# Nanobody designs against a Lactobacillales ferredoxin

The target was a ferredoxin from Lactobacillales, a member of a family of small iron-sulfur proteins that carry electrons.

Target sequence: MLCKIIPNKCIACGLCQIKAPNIFDYHDNGIVLFAKTAEEAITIPDDVPEDILEAYKACPTRAIILEK

Starting nanobody (VHH) sequence: QVQLVETGGGLVQPGGSLRLSCTASGFTSDAKYMRWVRQAPGKGLEWLSGIFVRLGIITYADSVKGRFTISRDNAKNTLYLQMNSLQPDDTAVYFCAAFEFPDYYYGKYNNVSEYWGQGTQVTVSS

Co-folded model of the target and the binder:
């Protein structure tokens, strides 16, 4: 399963980093990053970790995408 | 027409405190995210803190957590940033900015409108 970020949709609110601090980080301007890669997608288990799921749900602009 | 006006900047000594204000007008709803952002000389924008007005959810950048406090006076439609323990590297232009969410429903929306104030200068120097 893929977890993708869409920086152009991000409003720099920091919620994804708060919900899943080991997975998400942000640029200085608050735009979302993955903490451990410069890529815009990571592979995650099909049983989505709860912290990633909470970050996905919290994003107000749907800048986090979960897909197969 | 939406306007954001920052006040309260100035010169302060290291270790000092300052409170910034941002007066907002022209918003049609409380479905908005208001935030403080700064730009130090020769650097890019740095996000500091924000508040989701309807939900009351507050977030802070790690760099200012514990030193800066965001708050809001709903009656005056004014956003505040209390800045404590200021150091020379806090010297910047501080901006109030907001996103308005005209179709907000259950924390989801497809459109946003972005607004910025003119900024206020904060200088931390001996």
């Amino acid at each position: 399963m893929l977890c993708k970020i869409i920086p152009n949709k991000c409003i720099a609110c920091g919620l994804c980093q708060i919900k899943a601090p080991n997975i998400f980080d942000y640029h200085d301007n608050g735009i979302v990053l993955f903490a451990k890669t410069a890529e815009e997608a990571i592979t995650i288990p099909d049983d989505v970790p709860e912290d990633i799921l909470e970050a996905y749900k919290a994003c107000p602009t749907r800048a986090i995408i979960l897909e197969k | 027409q939406v306007q954001l006006v920052e006040t309260g900047g100035g010169l302060v000594q290291p270790g000092g405190s300052l409170r910034l204000s941002c007066t907002a007008s022209g918003f049609t709803s409380d479905a908005k995210y208001m935030r403080w952002v700064r730009q130090a000389p020769g650097k890019g924008l740095e996000w500091l803190s924000g508040i989701f007005v309807r939900l009351g959810i507050i977030t802070y950048a790690d760099s200012v957590k514990g030193r800066f406090t965001i708050s809001r006076d709903n009656a005056k439609n004014t956003l505040y940033l209390q800045m404590n323990s200021l150091q020379p590297d806090d010297t910047a232009v501080y901006f109030c900015a907001a996103f308005e969410f005209p179709d907000y429903y259950y924390g989801k929306y497809n459109n946003v409108s972005e607004y910025w104030g003119q900024g206020t200068q904060v200088t931390v120097s001996s």

The site lay mostly on three target loops: Cys10 to Gly14, Asp28 to Asn29, and Cys59 to Arg62. Helices contributed Leu15, Ile18, Tyr56 and Lys57, and strands added Tyr26 and Gly30. Numbering is sequential along each chain and follows no antibody scheme.

All structures and binding effects described here were computed, and none was measured. Each design was made from the best one so far, called the template, and compared with it.

## CDR1 and CDR2 around target Cys13

The first design put tyrosine in place of Phe52 and tryptophan in place of Thr59, both in CDR2. Phe52 had rested against target Ile11, Cys13, Leu15 and Pro60, while Thr59 had hydrogen-bonded to the Cys13 backbone and touched Leu15 and Ile18. The calculation disfavored the pair and gave no reliable binding pose. Added bulk may have crowded the interface, though neither substitution could be blamed alone.

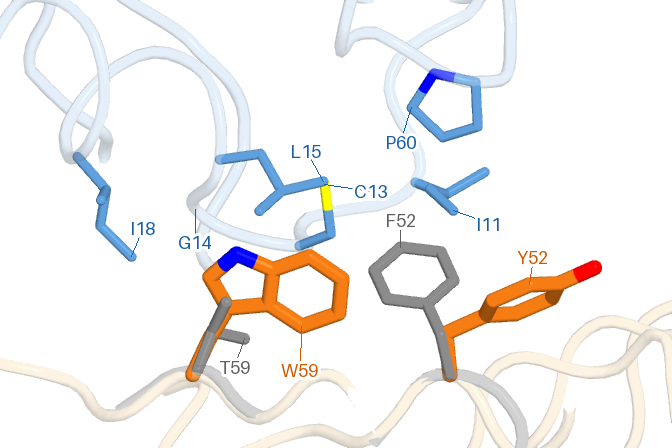
Tyrosine in place of Phe52 and tryptophan in place of Thr59, overlaid on the template's pose, with old side chains gray, new ones orange, and target residues including Cys13, Leu15 and Pro60 blue. Only one of the repeated predictions is pictured each time, with dashes for its possible hydrogen bonds; the discussion ignores those that don't recur across predictions.

Next came arginine in place of Tyr33, a CDR1 residue that had covered target Ile11 and Cys13 and hydrogen-bonded to the Ala12 backbone. This design was disfavored and could not be placed with confidence. A flexible, charged chain was probably a poor replacement for a ring on that nonpolar surface.

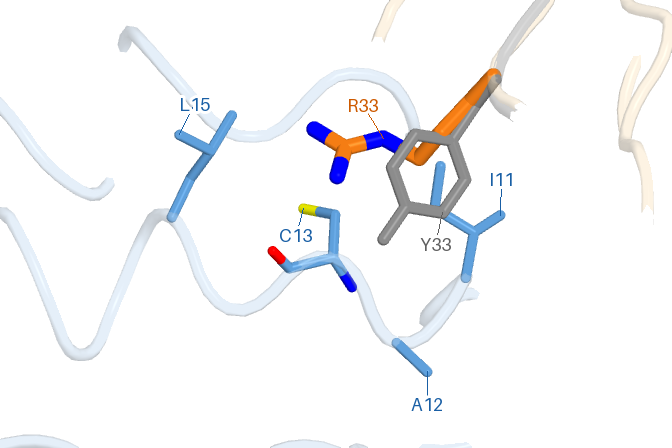
Arginine in place of Tyr33, overlaid on the template's pose beside target Ile11, Ala12 and Cys13.

Leucine in place of Thr59 was combined with serine in place of Gly107 in CDR3. The threonine had bonded to the target's Cys13 backbone, and the glycine had grazed target Cys59 and Pro60. The combination was disfavored, and its pose was uncertain. Leucine has no hydroxyl for that bond, but the serine could also have disturbed CDR3.

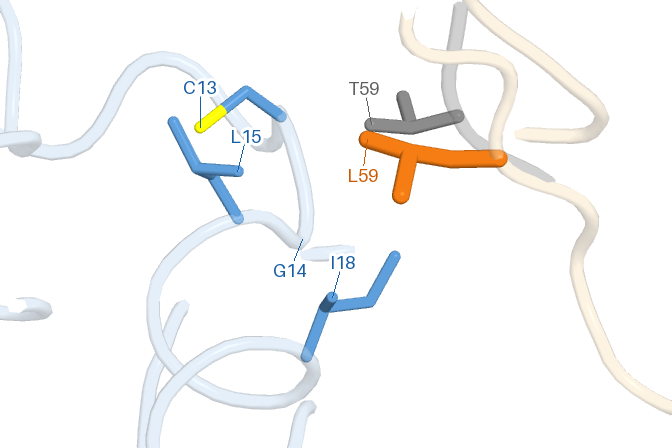
Leucine in place of Thr59, near target Cys13, Leu15 and Ile18.

## Between target Ile11 and Pro60

Another design carried valine in place of Phe99 and glutamate in place of Lys108, both in CDR3. Phe99 had leaned on target Ile11, and Lys108 had lightly brushed target Pro60 and Arg62. The calculation disfavored this design, leaving no dependable contacts to inspect. The smaller hydrophobic side chain, the charge reversal or both could have been responsible.

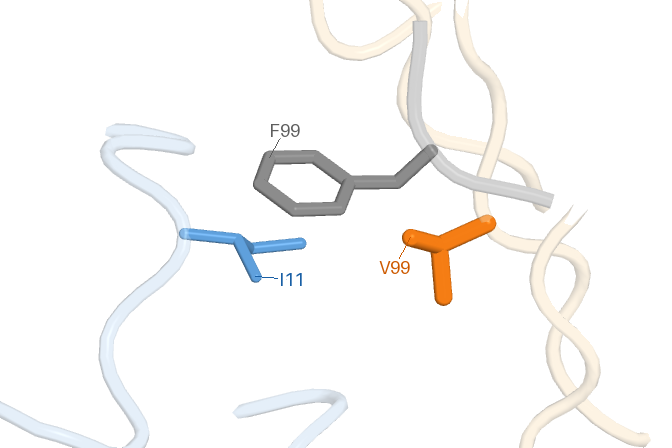
Valine in place of Phe99, beside target Ile11.

Leucine was then tried in place of Tyr109, which had made only glancing contact with target Pro60, Thr61 and Arg62. The calculation was about neutral, and the template was kept. The ring seemed to contribute little at this stage, although an uncertain pose limited that inference.

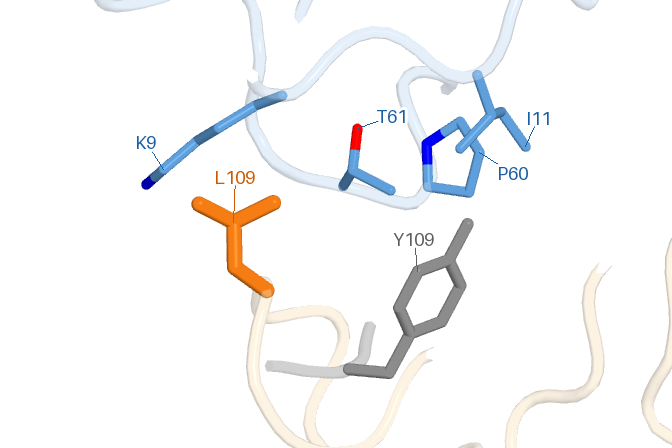
Leucine in place of Tyr109, overlaid on the template's pose near target Ile11, Pro60 and Thr61.

In CDR1, methionine went in place of Arg35, which had hydrogen-bonded to the backbone of target Ile11. The substitution was disfavored, and no clear pose emerged. Methionine offers much of arginine's length but cannot donate that bond, which may explain the result.

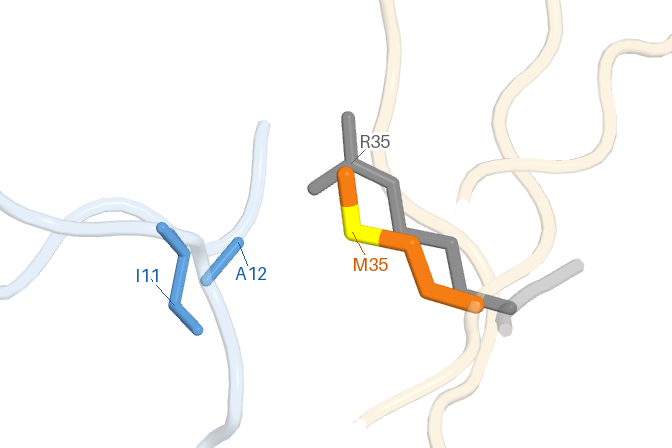
Methionine in place of Arg35, beside target Ile11 and Ala12.

Tyrosine in place of Pro102 came together with histidine in place of Lys108. The proline had no lasting target contact, and the lysine had only skimmed target Pro60 and Arg62. The calculation favored this design, and both substitutions entered the template. His108 hydrogen-bonded to the target's Cys59 backbone and lay against Arg62, while binder Tyr109 gained a backbone-to-backbone hydrogen bond with target Pro60. Tyr102 made no steady contact, but removing a proline might have let CDR3 settle differently. The credit could not be divided between the two.

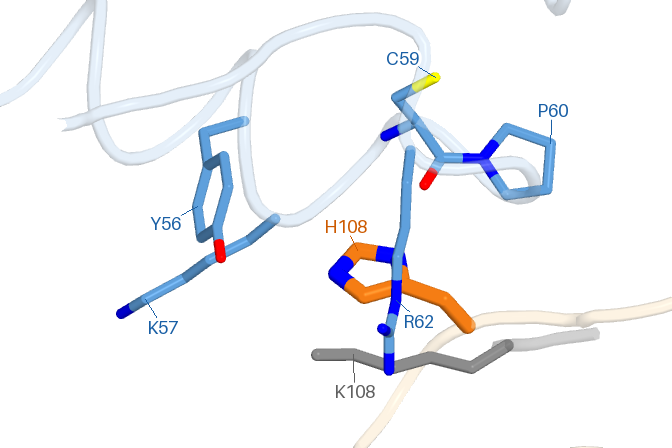
Histidine in place of Lys108, near target Cys59, Pro60 and Arg62.

## Along the target's Ile11 to Ile18 stretch

Phenylalanine was put in place of Thr59, which had bonded to the target's Cys13 backbone and fitted against Cys13, Leu15 and Ile18. This was strongly disfavored, with no trustworthy pose. Like tryptophan and leucine before it, phenylalanine added bulk and removed the hydroxyl, suggesting that the position suited a small hydrogen-bonding residue.

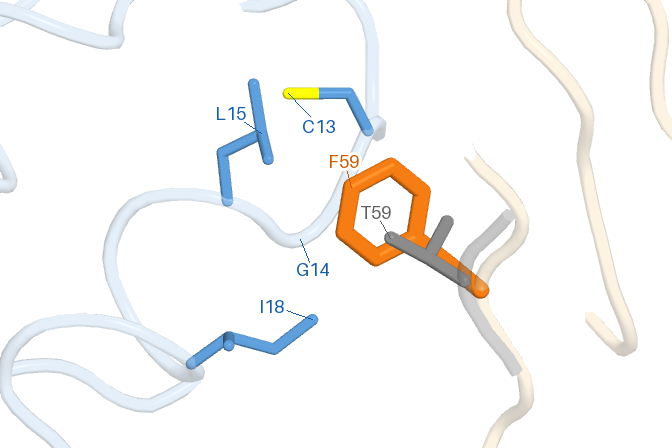
Phenylalanine in place of Thr59, near target Cys13, Leu15 and Ile18.

The following design had threonine in place of Phe101, whose ring had reached from CDR3 to target Ile11 and Pro60. The calculation strongly disfavored it and did not settle on a pose. Threonine was probably too short and polar to span these nonpolar residues from two different target loops.

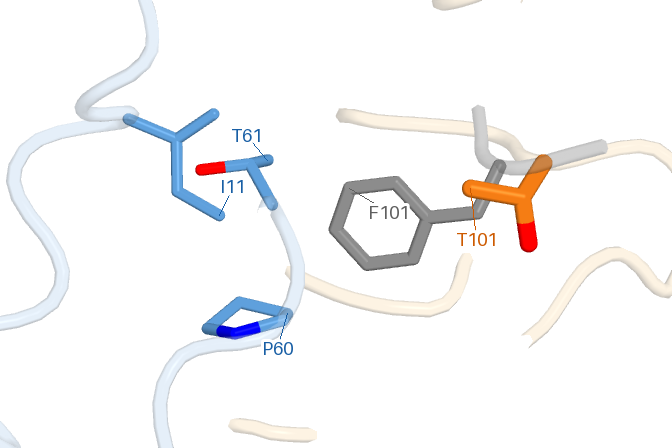
Threonine in place of Phe101, near target Ile11, Pro60 and Thr61.

Isoleucine was tried in place of Arg35, the hydrogen-bond partner of the target's Ile11 backbone. It was strongly disfavored, and its contacts could not be established. Both nonpolar replacements had now lost ground, consistent with a role for arginine's polar tip.

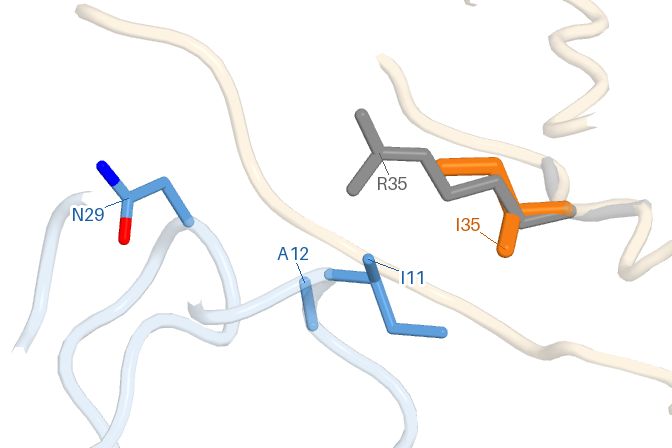
Isoleucine in place of Arg35, overlaid on the template's pose near target Ile11, Ala12 and Asn29.

## CDR3 beside target Arg62

Glutamate went in place of Asn110, a binder residue with no consistent target contact. The calculation strongly favored the substitution, and it was carried forward. Glu110 formed a salt bridge with target Arg62. The gain probably came from giving that positive side chain a complementary charge at a previously unengaged position.

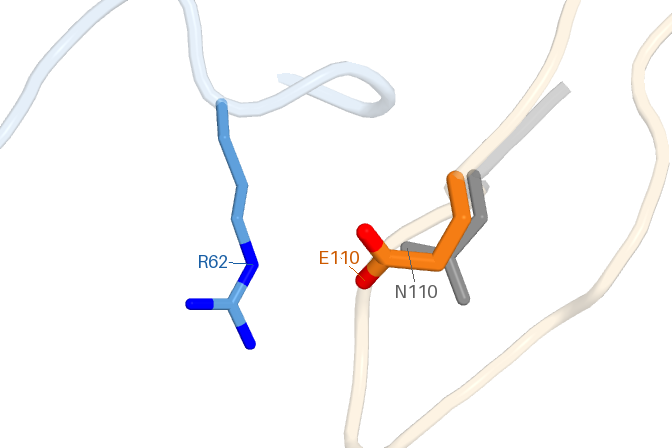
Glutamate in place of Asn110, beside target Arg62.

Lysine in place of His108 then restored the starting residue. The histidine had hydrogen-bonded to target Arg62 and the backbones of Tyr56 and Cys59, and had pressed against Tyr56, Pro60 and Arg62. This design was favored and became the template. Lys108 kept both backbone bonds and lay along target Tyr56, Thr61 and Arg62. Binder Glu110 now also nestled against Arg62, while binder Phe101 lost contact with Thr61.

Lysine's charged tip plausibly suited the backbone carbonyls. The result also hinted that Tyr102 had driven the earlier paired gain, although the arrival of Glu110 could have changed the preference at position 108.

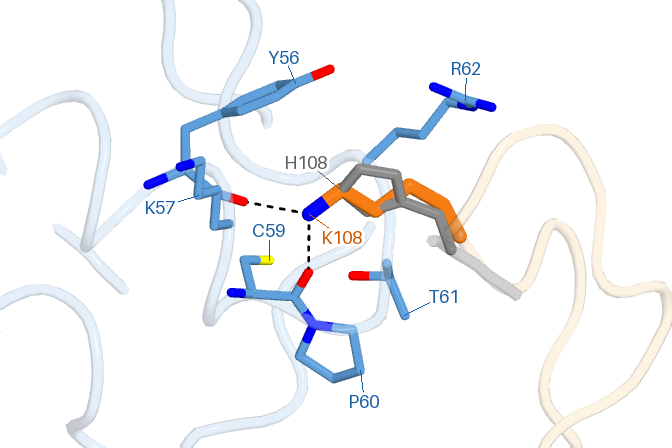
Lysine in place of His108, near target Tyr56, Cys59, Thr61 and Arg62.

## Across the target's Cys13 and Cys59 loops

Arginine in place of Tyr33 was tried again on this template, where the tyrosine had contacted target Ile11, Ala12 and Cys13 and bonded to the Ala12 backbone. The calculation strongly disfavored it, and the pose was again unresolved. The added CDR3 contacts apparently could not make up for losing the tyrosine.

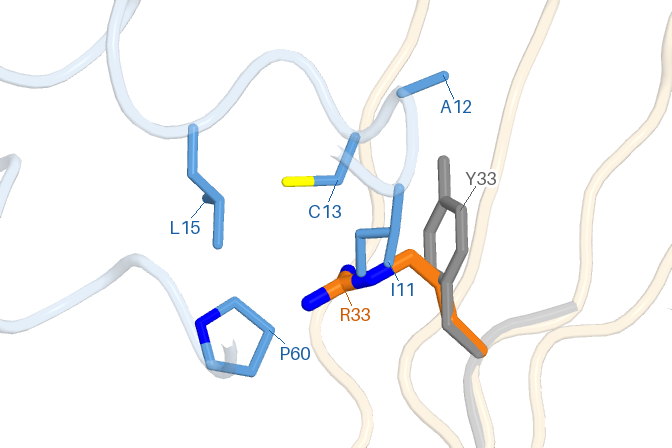
Arginine in place of Tyr33, overlaid on the template's pose near target Ile11, Ala12, Cys13 and Pro60.

Tyrosine in place of Phe52 was next tested alone. The phenylalanine had sat among target Ile11, Cys13, Leu15 and Pro60. This design was strongly disfavored. Tyr52 still touched Ile11 and Pro60 but had lost Cys13 and Leu15. The only chemical difference was a hydroxyl, which probably fitted poorly in these nonpolar surroundings.

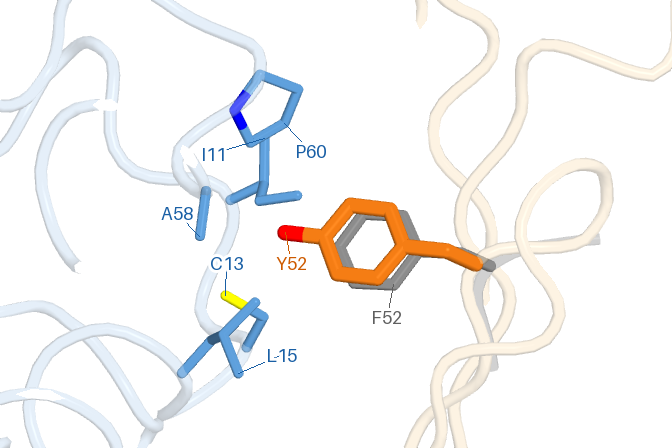
Tyrosine in place of Phe52, among target Ile11, Cys13, Leu15 and Pro60.

Glutamine was put in place of Lys108, which had bonded to the target's Tyr56 and Cys59 backbones and run alongside Tyr56, Thr61 and Arg62. The calculation strongly disfavored the change. Gln108 kept the Cys59 bond and both touched and hydrogen-bonded to Arg62, but no longer reached Tyr56. Binder Glu110 lost its close packing with Arg62, and binder Phe101 regained target Thr61. Since histidine had also trailed lysine, reach and a full positive charge seemed to matter here.

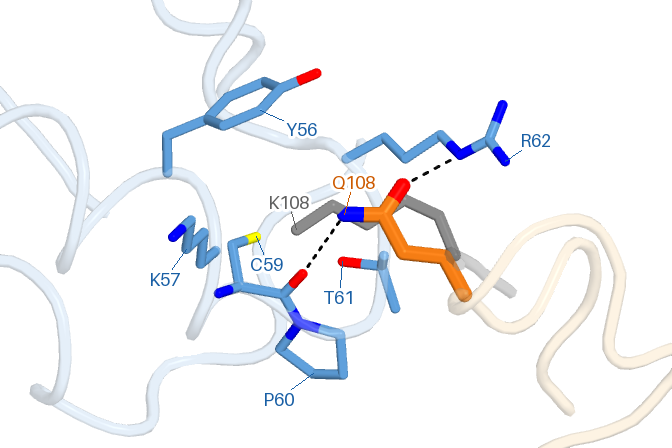
Glutamine in place of Lys108, near target Tyr56, Cys59 and Arg62.

One design combined histidine in place of Tyr33 with alanine in place of Tyr105. Tyr33 had covered target Ile11 to Cys13 and bonded to the Ala12 backbone, while the backbone of Tyr105 had bonded to target Arg62. The pair was strongly disfavored and yielded no convincing pose. Either the smaller ring in CDR1 or the shortened side chain in CDR3 might have accounted for it.

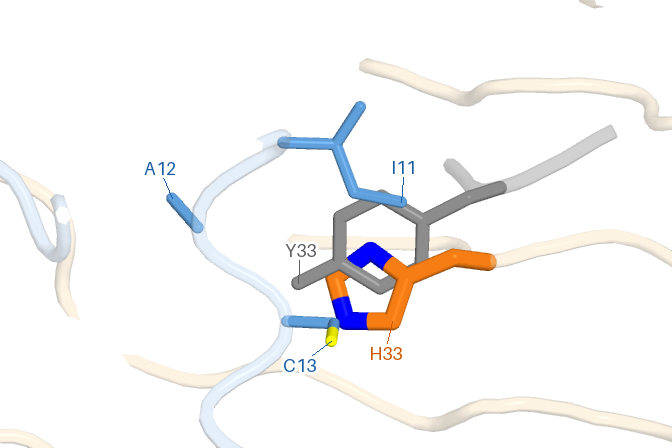
Histidine in place of Tyr33, beside target Ile11, Ala12 and Cys13.

## The CDR2 and CDR3 loops

Aspartate went in place of Leu55, a CDR2 residue without a persistent target contact. The calculation favored it, and it joined the template. Asp55 made no persistent contact either, so the contacts did not explain the gain.

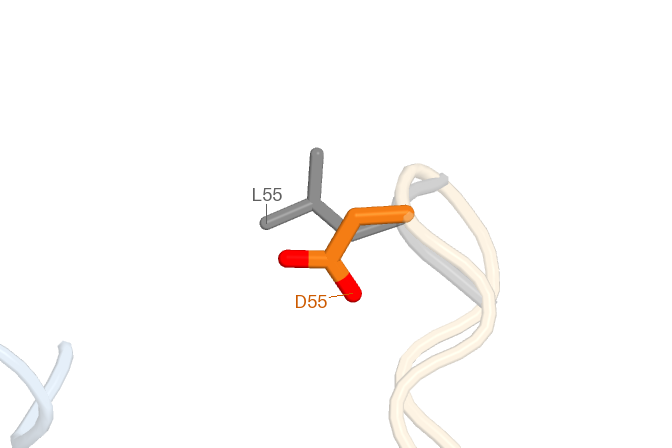
Aspartate in place of Leu55, with no target residue near enough to be drawn.

Leucine was tried in place of Phe52, which had still touched target Ile11, Cys13, Leu15 and Pro60. The calculation showed no clear preference, so phenylalanine stayed. Leu52 retained only Pro60, while binder Ile57 picked up target Leu15, perhaps in compensation. This tolerance suggested that tyrosine's penalty had come more from its hydroxyl than from lost contacts.

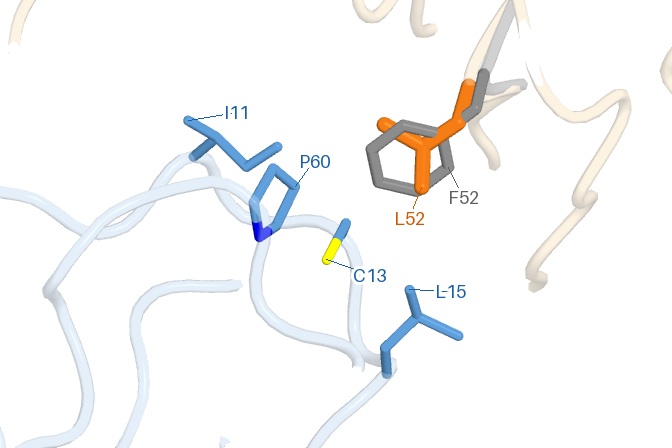
Leucine in place of Phe52, among target Ile11, Cys13, Leu15 and Pro60.

Glycine was put in place of Tyr105, whose backbone had hydrogen-bonded to target Arg62. The design was strongly disfavored by the calculation. Gly105 held no steady contact, and binder Phe101 lost target Pro60. Binder Lys108 traded its packing against target Tyr56 and Thr61 for contact with Pro60 and a bond to the Lys57 backbone. Glycine can make the same backbone bond as tyrosine, so the likely cause was a looser or reshaped CDR3.

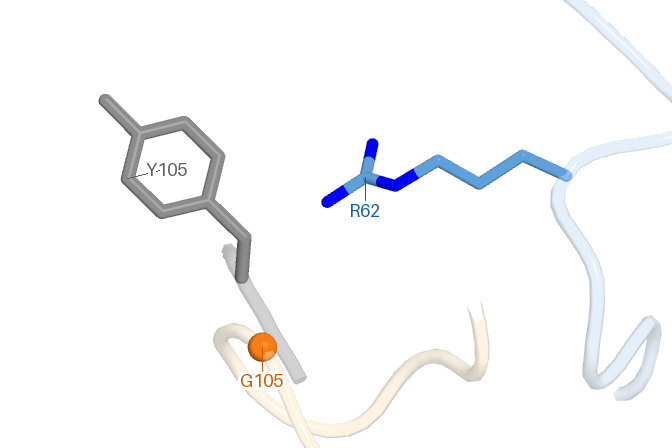
Glycine in place of Tyr105, beside target Arg62.

## The whole interface

The best design overall was the template that had acquired Asp55, and the calculation strongly favored it over the start. It carried aspartate in place of Leu55, tyrosine in place of Pro102 and glutamate in place of Asn110, with lysine back at position 108.

Final sequence: QVQLVETGGGLVQPGGSLRLSCTASGFTSDAKYMRWVRQAPGKGLEWLSGIFVRDGIITYADSVKGRFTISRDNAKNTLYLQMNSLQPDDTAVYFCAAFEFYDYYYGKYENVSEYWGQGTQVTVSS

Its interface was predicted with confidence and included two framework residues that were never varied. Binder Trp47 lay against target Cys13, Gly14, Tyr26, Asn29 and Gly30 and hydrogen-bonded to the Ala12 and Asp28 backbones. The backbone of binder Asp62 bonded to target Tyr26.

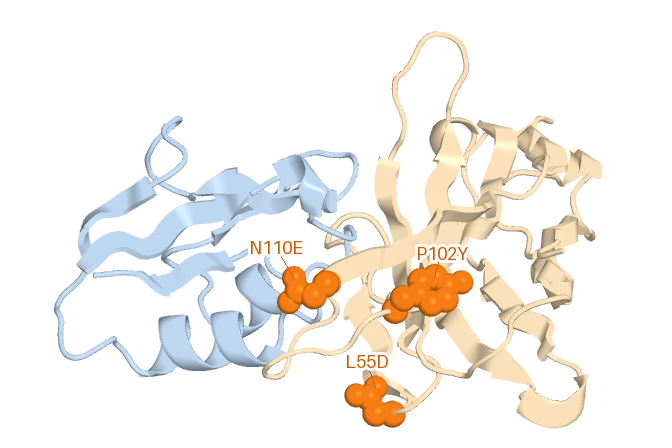
The final complex, with the target pale blue, the binder pale orange, and side chains that differ from the start as orange spheres.

Around target Ile11, Cys13 and Pro60, the predictions favored a largely nonpolar cover from binder Tyr33, Phe101 and either phenylalanine or leucine at position 52. Phe99 belonged to this patch but was never tested alone. They also favored a small hydrogen-bonding threonine at binder position 59 and arginine at 35, although the arginine's bond was not among the final contacts.

From target Tyr56 to Arg62, the predictions favored binder Lys108 to engage the backbone, Glu110 to pair with Arg62, and Tyr105, probably to hold CDR3 in shape. Asp55 and, less certainly, Tyr102 were favored without steady contacts. The binder changes they weighed against were arginine at 33, nonpolar residues at 35, tyrosine at 52, bulky side chains at 59, threonine at 101, glycine at 105 and glutamine at 108.